User: The target is a histidine kinase from Leucobacter, possibly just one domain of it.

Target sequence: MSTARSVSGELILAVADQDAAKIHTLLHEIATGHLNATTVILELAAACAGLAELARGEGWRDQMNLAILATQVDSQLDDTIRSEGME

Starting binder sequence: SKKKKKKAKKKAIKAAKERKKFLKKIKKEIEENVEDEEEKTIKISILETIILPLTFSIFLLSND

Predicted structure:
């Protein structure tokens, strides 16, 4: 009884727990056609937007646009391992 | 209290950075171990969908 919404939720929890085995299992289930990958991505995007609005409230869009712009300028420099190691 | 809020924010930034690093490791494992290009692309696309919100969280908390 796996749905795109429930698998997206399980994936979020597995990421929070840093459970590599579970993440690989869930990704395999999505990739083998048991679920529609686009639908899973859309469920994750919807959850992100909802949580961002709840956590920040008004203005979360401006903060997200700033984050997107920062990522586009140089996502390689925003890599926490490389940035902390070189600075 | 301001001190409690600042400590919680710093902890949240650290947790987001750790999870982002962890997911990048998973991405590398997929790139190295999955032969099928379509399967690889799907898995990486989903991981990137999660990495962006973590990057957003780090940016949001660092600027607030």
């Amino acid at each position: 009884m796996s749905t795109a919404r429930s698998v997206s939720g399980e994936l979020i929890l597995a990421v929070a727990d840093q459970d590599a085995a579970k993440i690989h299992t869930l990704l395999h289930e999505i990739a083998t056609g048991h679920l529609n990958a686009t639908t899973v991505i859309l469920e994750l995007a919807a959850a992100c937007a909802g949580l961002a609005e709840l956590a920040r409230g008004e203005g979360w869009r401006d903060q997200m646009n700033l984050a997107i712009l920062a990522t586009q300028v140089d996502s390689q420099l925003d890599d926490t391992i490389r940035s902390e190691g070189m600075e | 209290s301001k001190k409690k809020k600042k400590k919680a924010k710093k902890k949240a930034i650290k947790a987001a950075k750790e999870r982002k690093k962890f997911l990048k490791k998973i991405k590398k494992e997929i790139e190295e171990n999955v032969e099928d290009e379509e399967e690889k692309t799907i898995k990486i696309s989903i991981l990137e969908t999660i990495i962006l919100p973590l990057t957003f969280s780090i940016f949001l908390l660092s600027n607030d």

Advisor: Every structure and binding effect discussed here is a computer prediction, not a measurement.

User: The first design makes the swaps E39L and L47Y in the binder's second helix. Glu39 hydrogen-bonds to the target's His28 and rests on its Ala31, while Leu47 lies against its Leu27. What happens?

Advisor: This design is expected to be a much weaker binder, so the starting sequence remains the parent. Leu39 keeps Ala31 but loses the hydrogen bond, and Tyr47 only grazes Leu27. The binder shifts, and its Arg19 leaves the target's Ala16. Tyrosine may fit poorly where leucine sat, though either swap could be responsible.

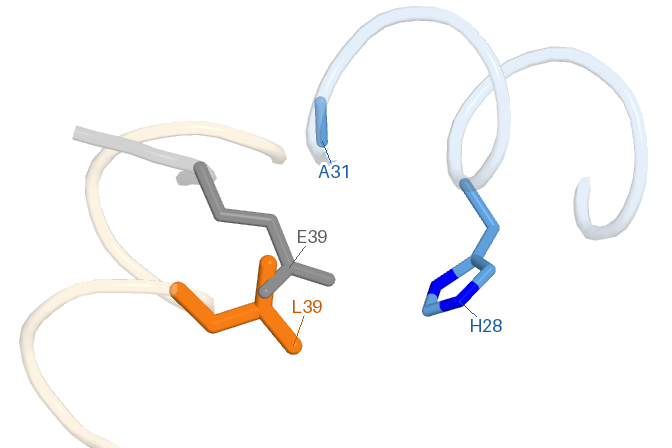
E39L beside the target's His28 and Ala31, with the old side chain gray, the new one orange and target residues blue. Each close-up shows one of several predicted models, with close polar atoms joined by dashes; some don't hold up in repeat predictions, and the text doesn't count them.

User: What about R19M with E39A? Arg19, in the binder's first helix, touches the target's Ala16 and hydrogen-bonds to its backbone.

Advisor: Predicted binding is about the same, and the parent stays. Met19 brushes the target's Val15, Ala16 and Gln18, and Ala39 hardly reaches its Ala31. Both original side chains give up their hydrogen bonds, which suggests neither bond is essential.

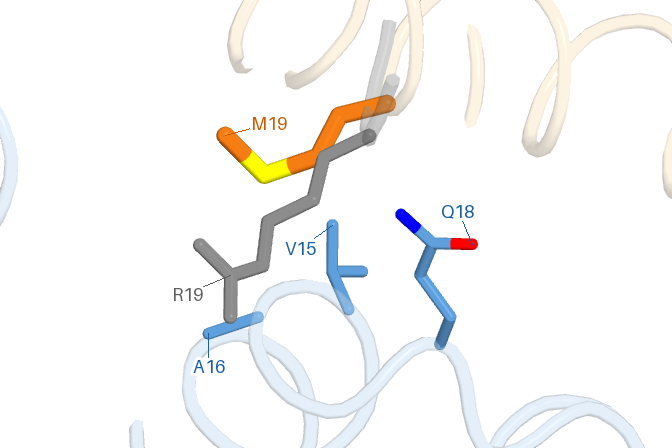
R19M with the target's Val15, Ala16 and Gln18.

User: And P53R with F59Y? In the second helix, Pro53 sits on the target's Cys48, and Phe59 on its Leu66 and Ala67.

Advisor: The pair is expected to make a weaker binder and is dropped. Arg53 and Tyr59 keep the same partners, so the contacts don't explain it. Bringing a charge and a hydroxyl to nonpolar surfaces may cost favorable interactions with water.

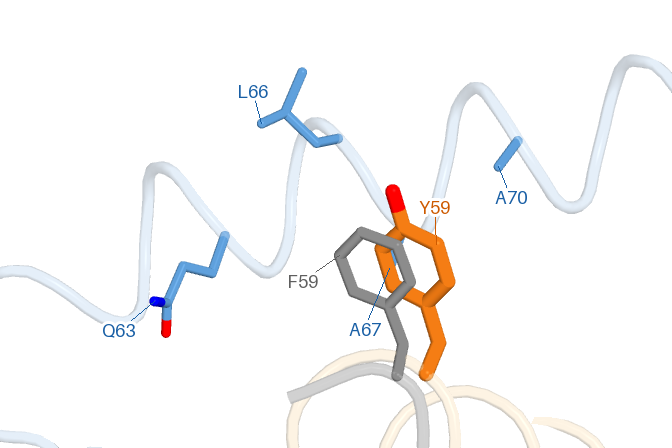
F59Y with the target's Gln63, Leu66, Ala67 and Ala70.

User: Next is R19I with K43A. Arg19 holds the target's Ala16, and Lys43 stretches across its Leu27, His28 and Ala31.

Advisor: A much weaker binder is expected, and the parent is kept. No reliable bound arrangement emerges, so the new contacts are unknown. Alanine lacks the long carbon chain that lysine lays on the target, which could matter, but Ile19 may contribute too.

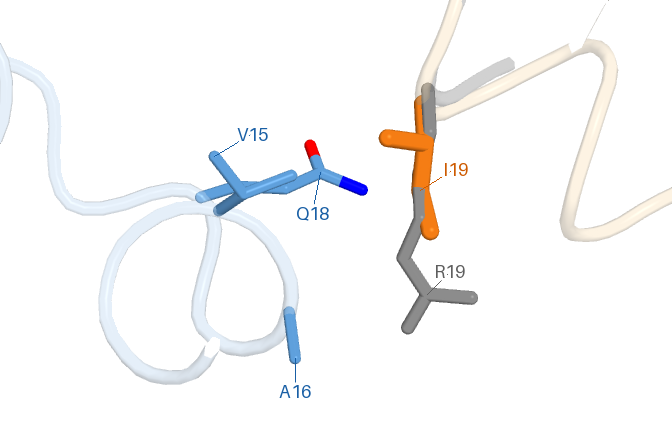
R19I with the target's Val15, Ala16 and Gln18.

User: How do I50L and L60F fare? The binder's Ile50 meets the target's Leu11, Val15 and Leu44, and its Leu60 meets Gln63.

Advisor: This design is expected to be a stronger binder and becomes the parent. Leu50 keeps the same neighbors, while Phe60 adds the target's Met64. The ring plausibly covers more nonpolar surface, and leucine suits a helix better than isoleucine, but their shares can't be separated.

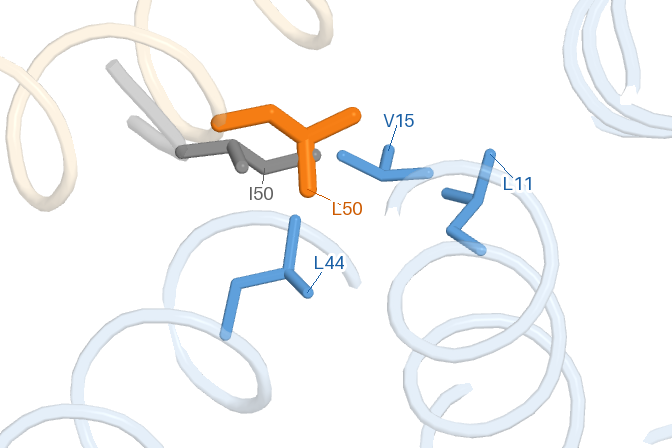
I50L with the target's Leu11, Val15 and Leu44.

User: Then K43L and I58F? Lys43 now lies on the target's Leu27 and Ala31, and Ile58 has no lasting contact.

Advisor: The prediction is a much weaker binder, so neither swap stays. Leu43 retains only Leu27, and Phe58 finds no steady partner. The binder's Glu29 and Ile30 also lose the target's His24. Leucine may lack the reach of lysine, although an effect of Phe58 on the binder's own fold is possible.

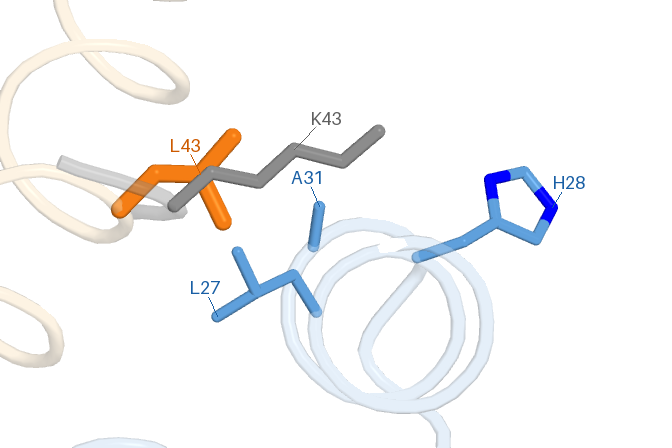
K43L with the target's Leu27, His28 and Ala31.

User: What do I42T and S62K do? Ile42 touches the target's Ile30 and Ala31, while Ser62, near the binder's end, holds nothing consistently.

Advisor: Binding is expected to be essentially unchanged, and the parent stands. Thr42 keeps Ala31 but lets go of Ile30, and Lys62 stays unengaged. Full coverage by position 42 seems dispensable.

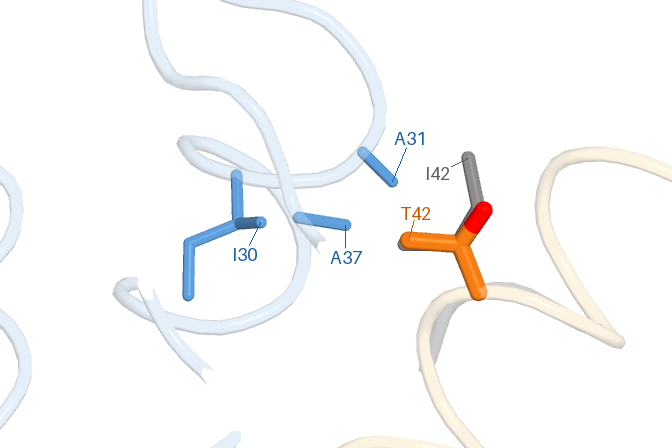
I42T with the target's Ile30, Ala31 and Ala37.

User: Consider K27I with P53L. The binder's Lys27, in the first helix, has no regular partner on the target, and Pro53 touches the target's Cys48.

Advisor: Together they are expected to give a stronger binder, which becomes the new parent. Ile27 stays off the interface, but Leu53 reaches the target's Leu44 as well as Cys48. The binder's Phe60 gains the target's Ala52 and a backbone hydrogen bond to its Arg56. Leucine probably fills this nonpolar patch better and, unlike proline, supports regular helical hydrogen bonding. Ile27 could also help indirectly.

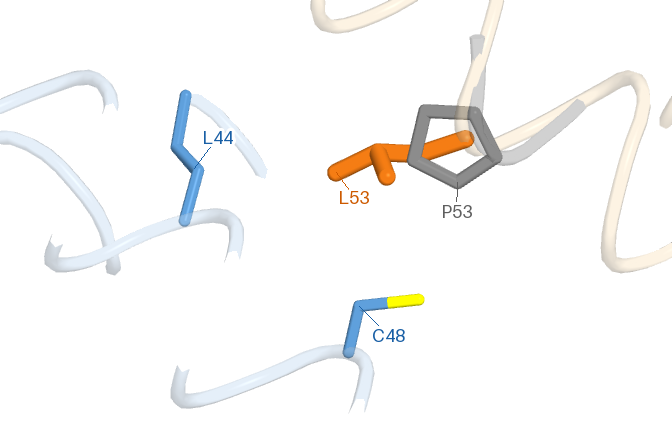
P53L with the target's Leu44 and Cys48.

User: How about K43Y and L52P? Lys43 spans the target's Leu27 and Ala31, and the binder's Leu52 skims its Thr71.

Advisor: The expected result is a weaker binder, and both swaps are discarded. Tyr43 trades Ala31 for the target's His28, Pro52 has no stable contact, and the first helix loses some packing. Proline may distort the second helix, or the rigid ring may be a poor substitute for flexible lysine.

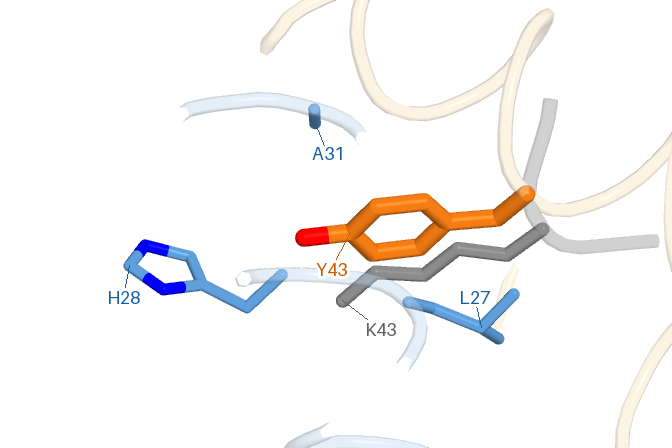
K43Y with the target's Leu27, His28 and Ala31.

User: And E39V with T55K? In this parent, Glu39 only brushes the target's His28 and Ala31, and Thr55 makes no persistent contact.

Advisor: This one is expected to be a stronger binder, and it takes over as parent. Val39 settles on Ala31, and Lys55 lies against the target's Thr71. Each swap turns a marginal position into a packing contact, probably through its carbon atoms, so either may be helping.

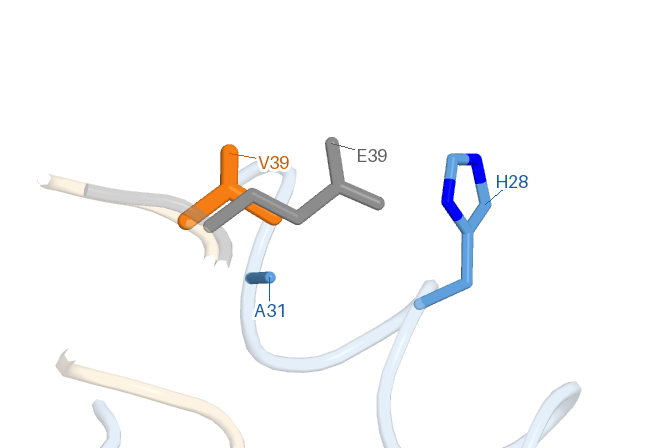
E39V with the target's His28 and Ala31.

User: What follows from R19N and F56L? Arg19 covers the target's Val15 and Ala16, bonding to the latter's backbone. The binder's Phe56 nestles among the target's Met64, Ala67, Ile68 and Thr71.

Advisor: They are expected to yield a weaker binder, so the parent is retained. Asn19 keeps Val15 and hydrogen-bonds to the target's Gln18, but loses Ala16. Leu56 holds only Met64 and Ala67. Both side chains are shorter, and the combined loss of coverage may be the cost.

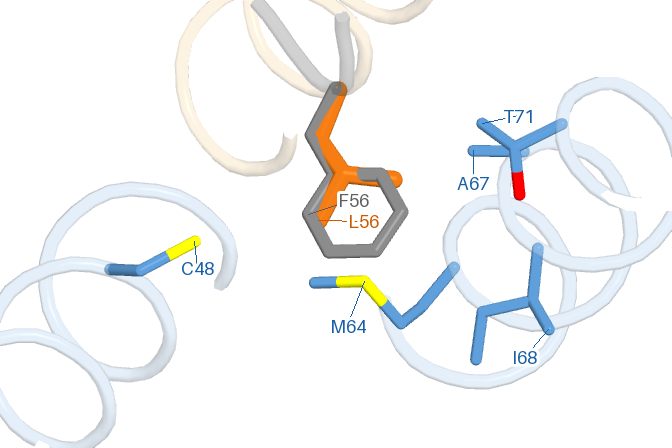
F56L with the target's Cys48, Met64, Ala67, Ile68 and Thr71.

User: Take L54V and L61R. The binder's Leu54 just grazes the target's Val15, and its Leu61 just grazes the target's Arg56.

Advisor: Here a weaker binder is predicted, and the swaps are left behind. Both new residues make the same faint contacts, which explains little. Valine is less favorable in a helix, and Arg61 puts a positive charge near the target's arginine, so either might be to blame.

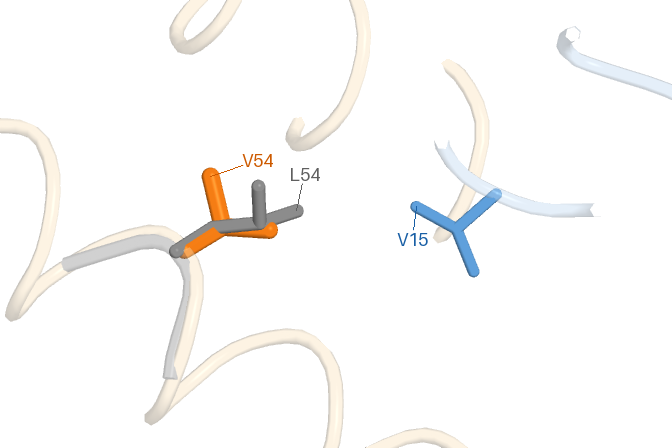
L54V beside the target's Val15.

User: What of E18P and F59I? Glu18, in the first helix, is in slight contact with the target's Gln18, and Phe59 covers its Leu66, Ala67 and Ala70.

Advisor: The design is expected to be a far weaker binder and is set aside. Pro18 still skims Gln18, while Ile59 loses Leu66. The binder also slips off the target's His24, and its Val39 off Ala31. Proline could disturb the first helix, and isoleucine may be too small to replace the ring.

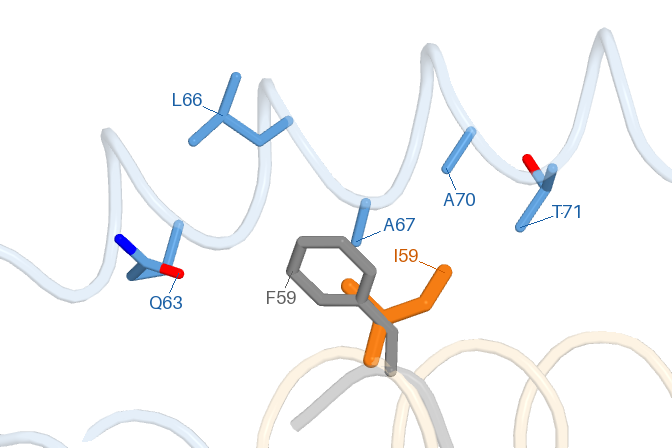
F59I with the target's Gln63, Leu66, Ala67, Ala70 and Thr71.

User: Now I42M with K55D. The binder's Ile42 rests on the target's Ile30 and Ala31, and Lys55 on its Thr71.

Advisor: No real change in binding is expected, so the parent carries on. Met42 extends to the target's Ala37, while Asp55 nearly loses Thr71. A gain may offset a loss, or both positions may simply be tolerant. Positive charge at 55 doesn't appear necessary.

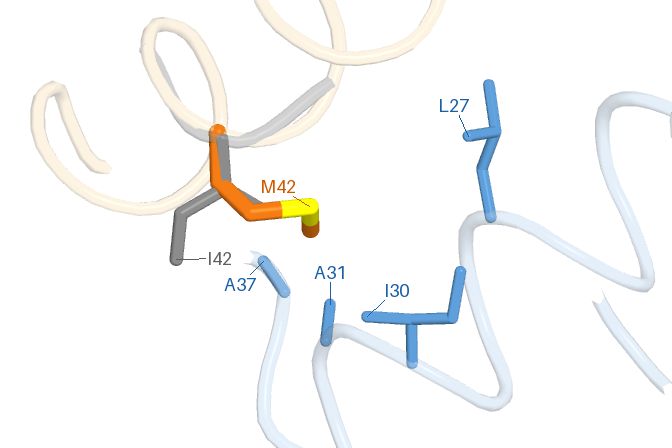
I42M with the target's Leu27, Ile30, Ala31 and Ala37.

User: Suppose F56L comes with F59W. Phe56 contacts the target's Met64, Ala67, Ile68 and Thr71, and Phe59 its Leu66, Ala67 and Ala70.

Advisor: The design is predicted to bind about as well as the parent, which stays. Leu56 gives up only Thr71, and Trp59 adds the target's Gln63. The larger ring may compensate for the smaller neighbor. Alternatively, F56L costs little, and its earlier predicted weakening came mainly from R19N.

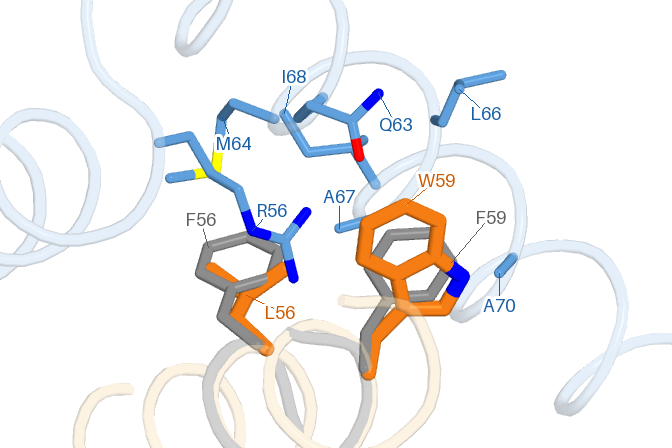
F56L and F59W with the target's Arg56, Gln63, Met64, Leu66, Ala67, Ile68 and Ala70.

User: What happens with R19L and F59D? Arg19 has the target's Val15 and Ala16, including the backbone bond, and Phe59 has its Leu66, Ala67 and Ala70.

Advisor: A much weaker binder is the expectation, and the parent is unchanged. Leu19 touches the target's Val15, Ala16 and Gln18 without a hydrogen bond. Asp59 bonds to the target's Thr71 but abandons Leu66 and Ala70, and sits close to its Asp74. Lost nonpolar coverage and repulsion between like charges are plausible causes, though Leu19 may add to them.

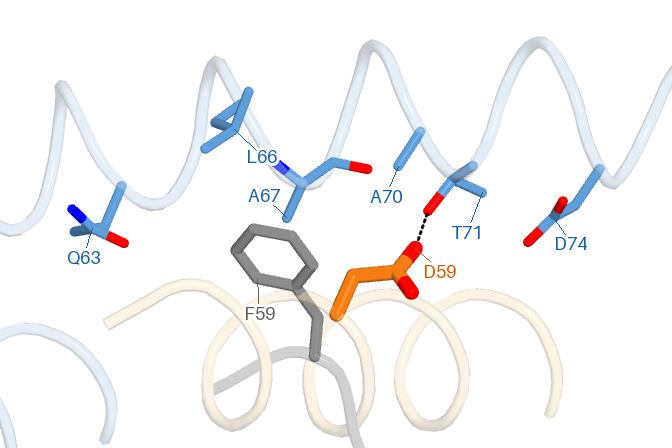
F59D with the target's Gln63, Leu66, Ala67, Ala70, Thr71 and Asp74.

User: And L50I with F56H? Leu50 currently leans on the target's Leu44, and Phe56 on its Met64, Ala67, Ile68 and Thr71.

Advisor: This pair is expected to be a much weaker binder and is not kept. Ile50 adds the target's Leu11 and Val15, His56 loses its Ala67, and the binder's Thr49 parts from Leu44. Polar histidine probably suits this greasy site poorly, but undoing I50L may matter too. Touching more residues need not improve predicted binding.

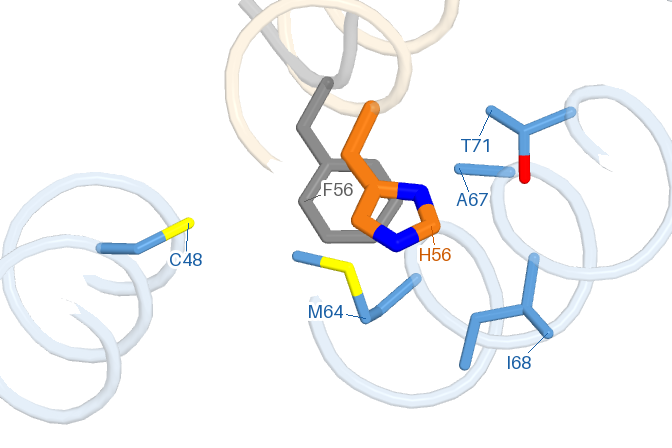
F56H with the target's Cys48, Met64, Ala67, Ile68 and Thr71.

User: Which design is best overall?

Advisor: It is the parent carrying K27I, E39V, I50L, P53L, T55K and L60F. It is expected to be a much stronger binder than the starting design, with a confidently modelled interface.

Final sequence: SKKKKKKAKKKAIKAAKERKKFLKKIIKEIEENVEDEEVKTIKISILETLILLLKFSIFFLSND

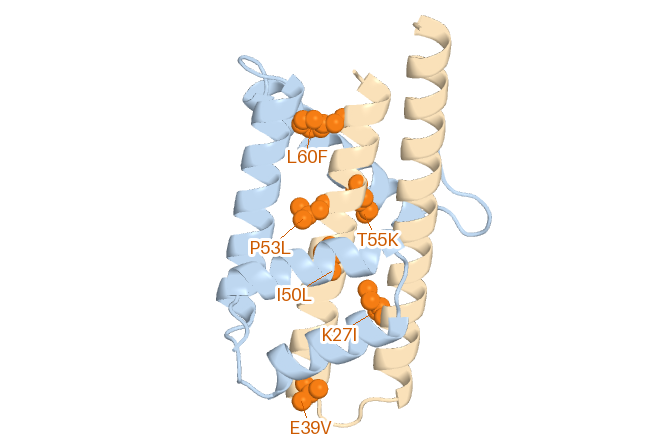
The whole final complex, with the target pale blue, the binder pale orange and side chains that differ from the start as orange spheres.

User: So what does this target want from a binder?

Advisor: The predictions favor a long nonpolar face, supplied mostly by the binder's second helix. They favor leucines at 50 and 53 against the target's Leu44, with Leu53 also on Cys48. Large hydrophobic side chains suit 56, 59 and 60, covering the target from Gln63 to Thr71, with Phe60 also reaching its Ala52 and Arg56. Phenylalanine serves at each, and Leu56 with Trp59 is a comparable alternative.

Around the target's Leu27 and Ala31, the predictions favor compact Val39, long and flexible Lys43, and Leu47, with Ile46 extending to its Val40 and Ile41. Positions 42 and 55 seem more forgiving. On the first helix, a long side chain such as arginine or methionine suits 19, while the binder's Phe22, Leu23, Ile26 and Ile30 line the target from Val15 to His24.

The predictions argue against polar or charged groups at 53, 56 and 59, especially an acid near the target's Asp74. They also discourage replacing Lys43, putting tyrosine at 47 and adding prolines within helices. Because all swaps came in pairs, each preference remains an inference.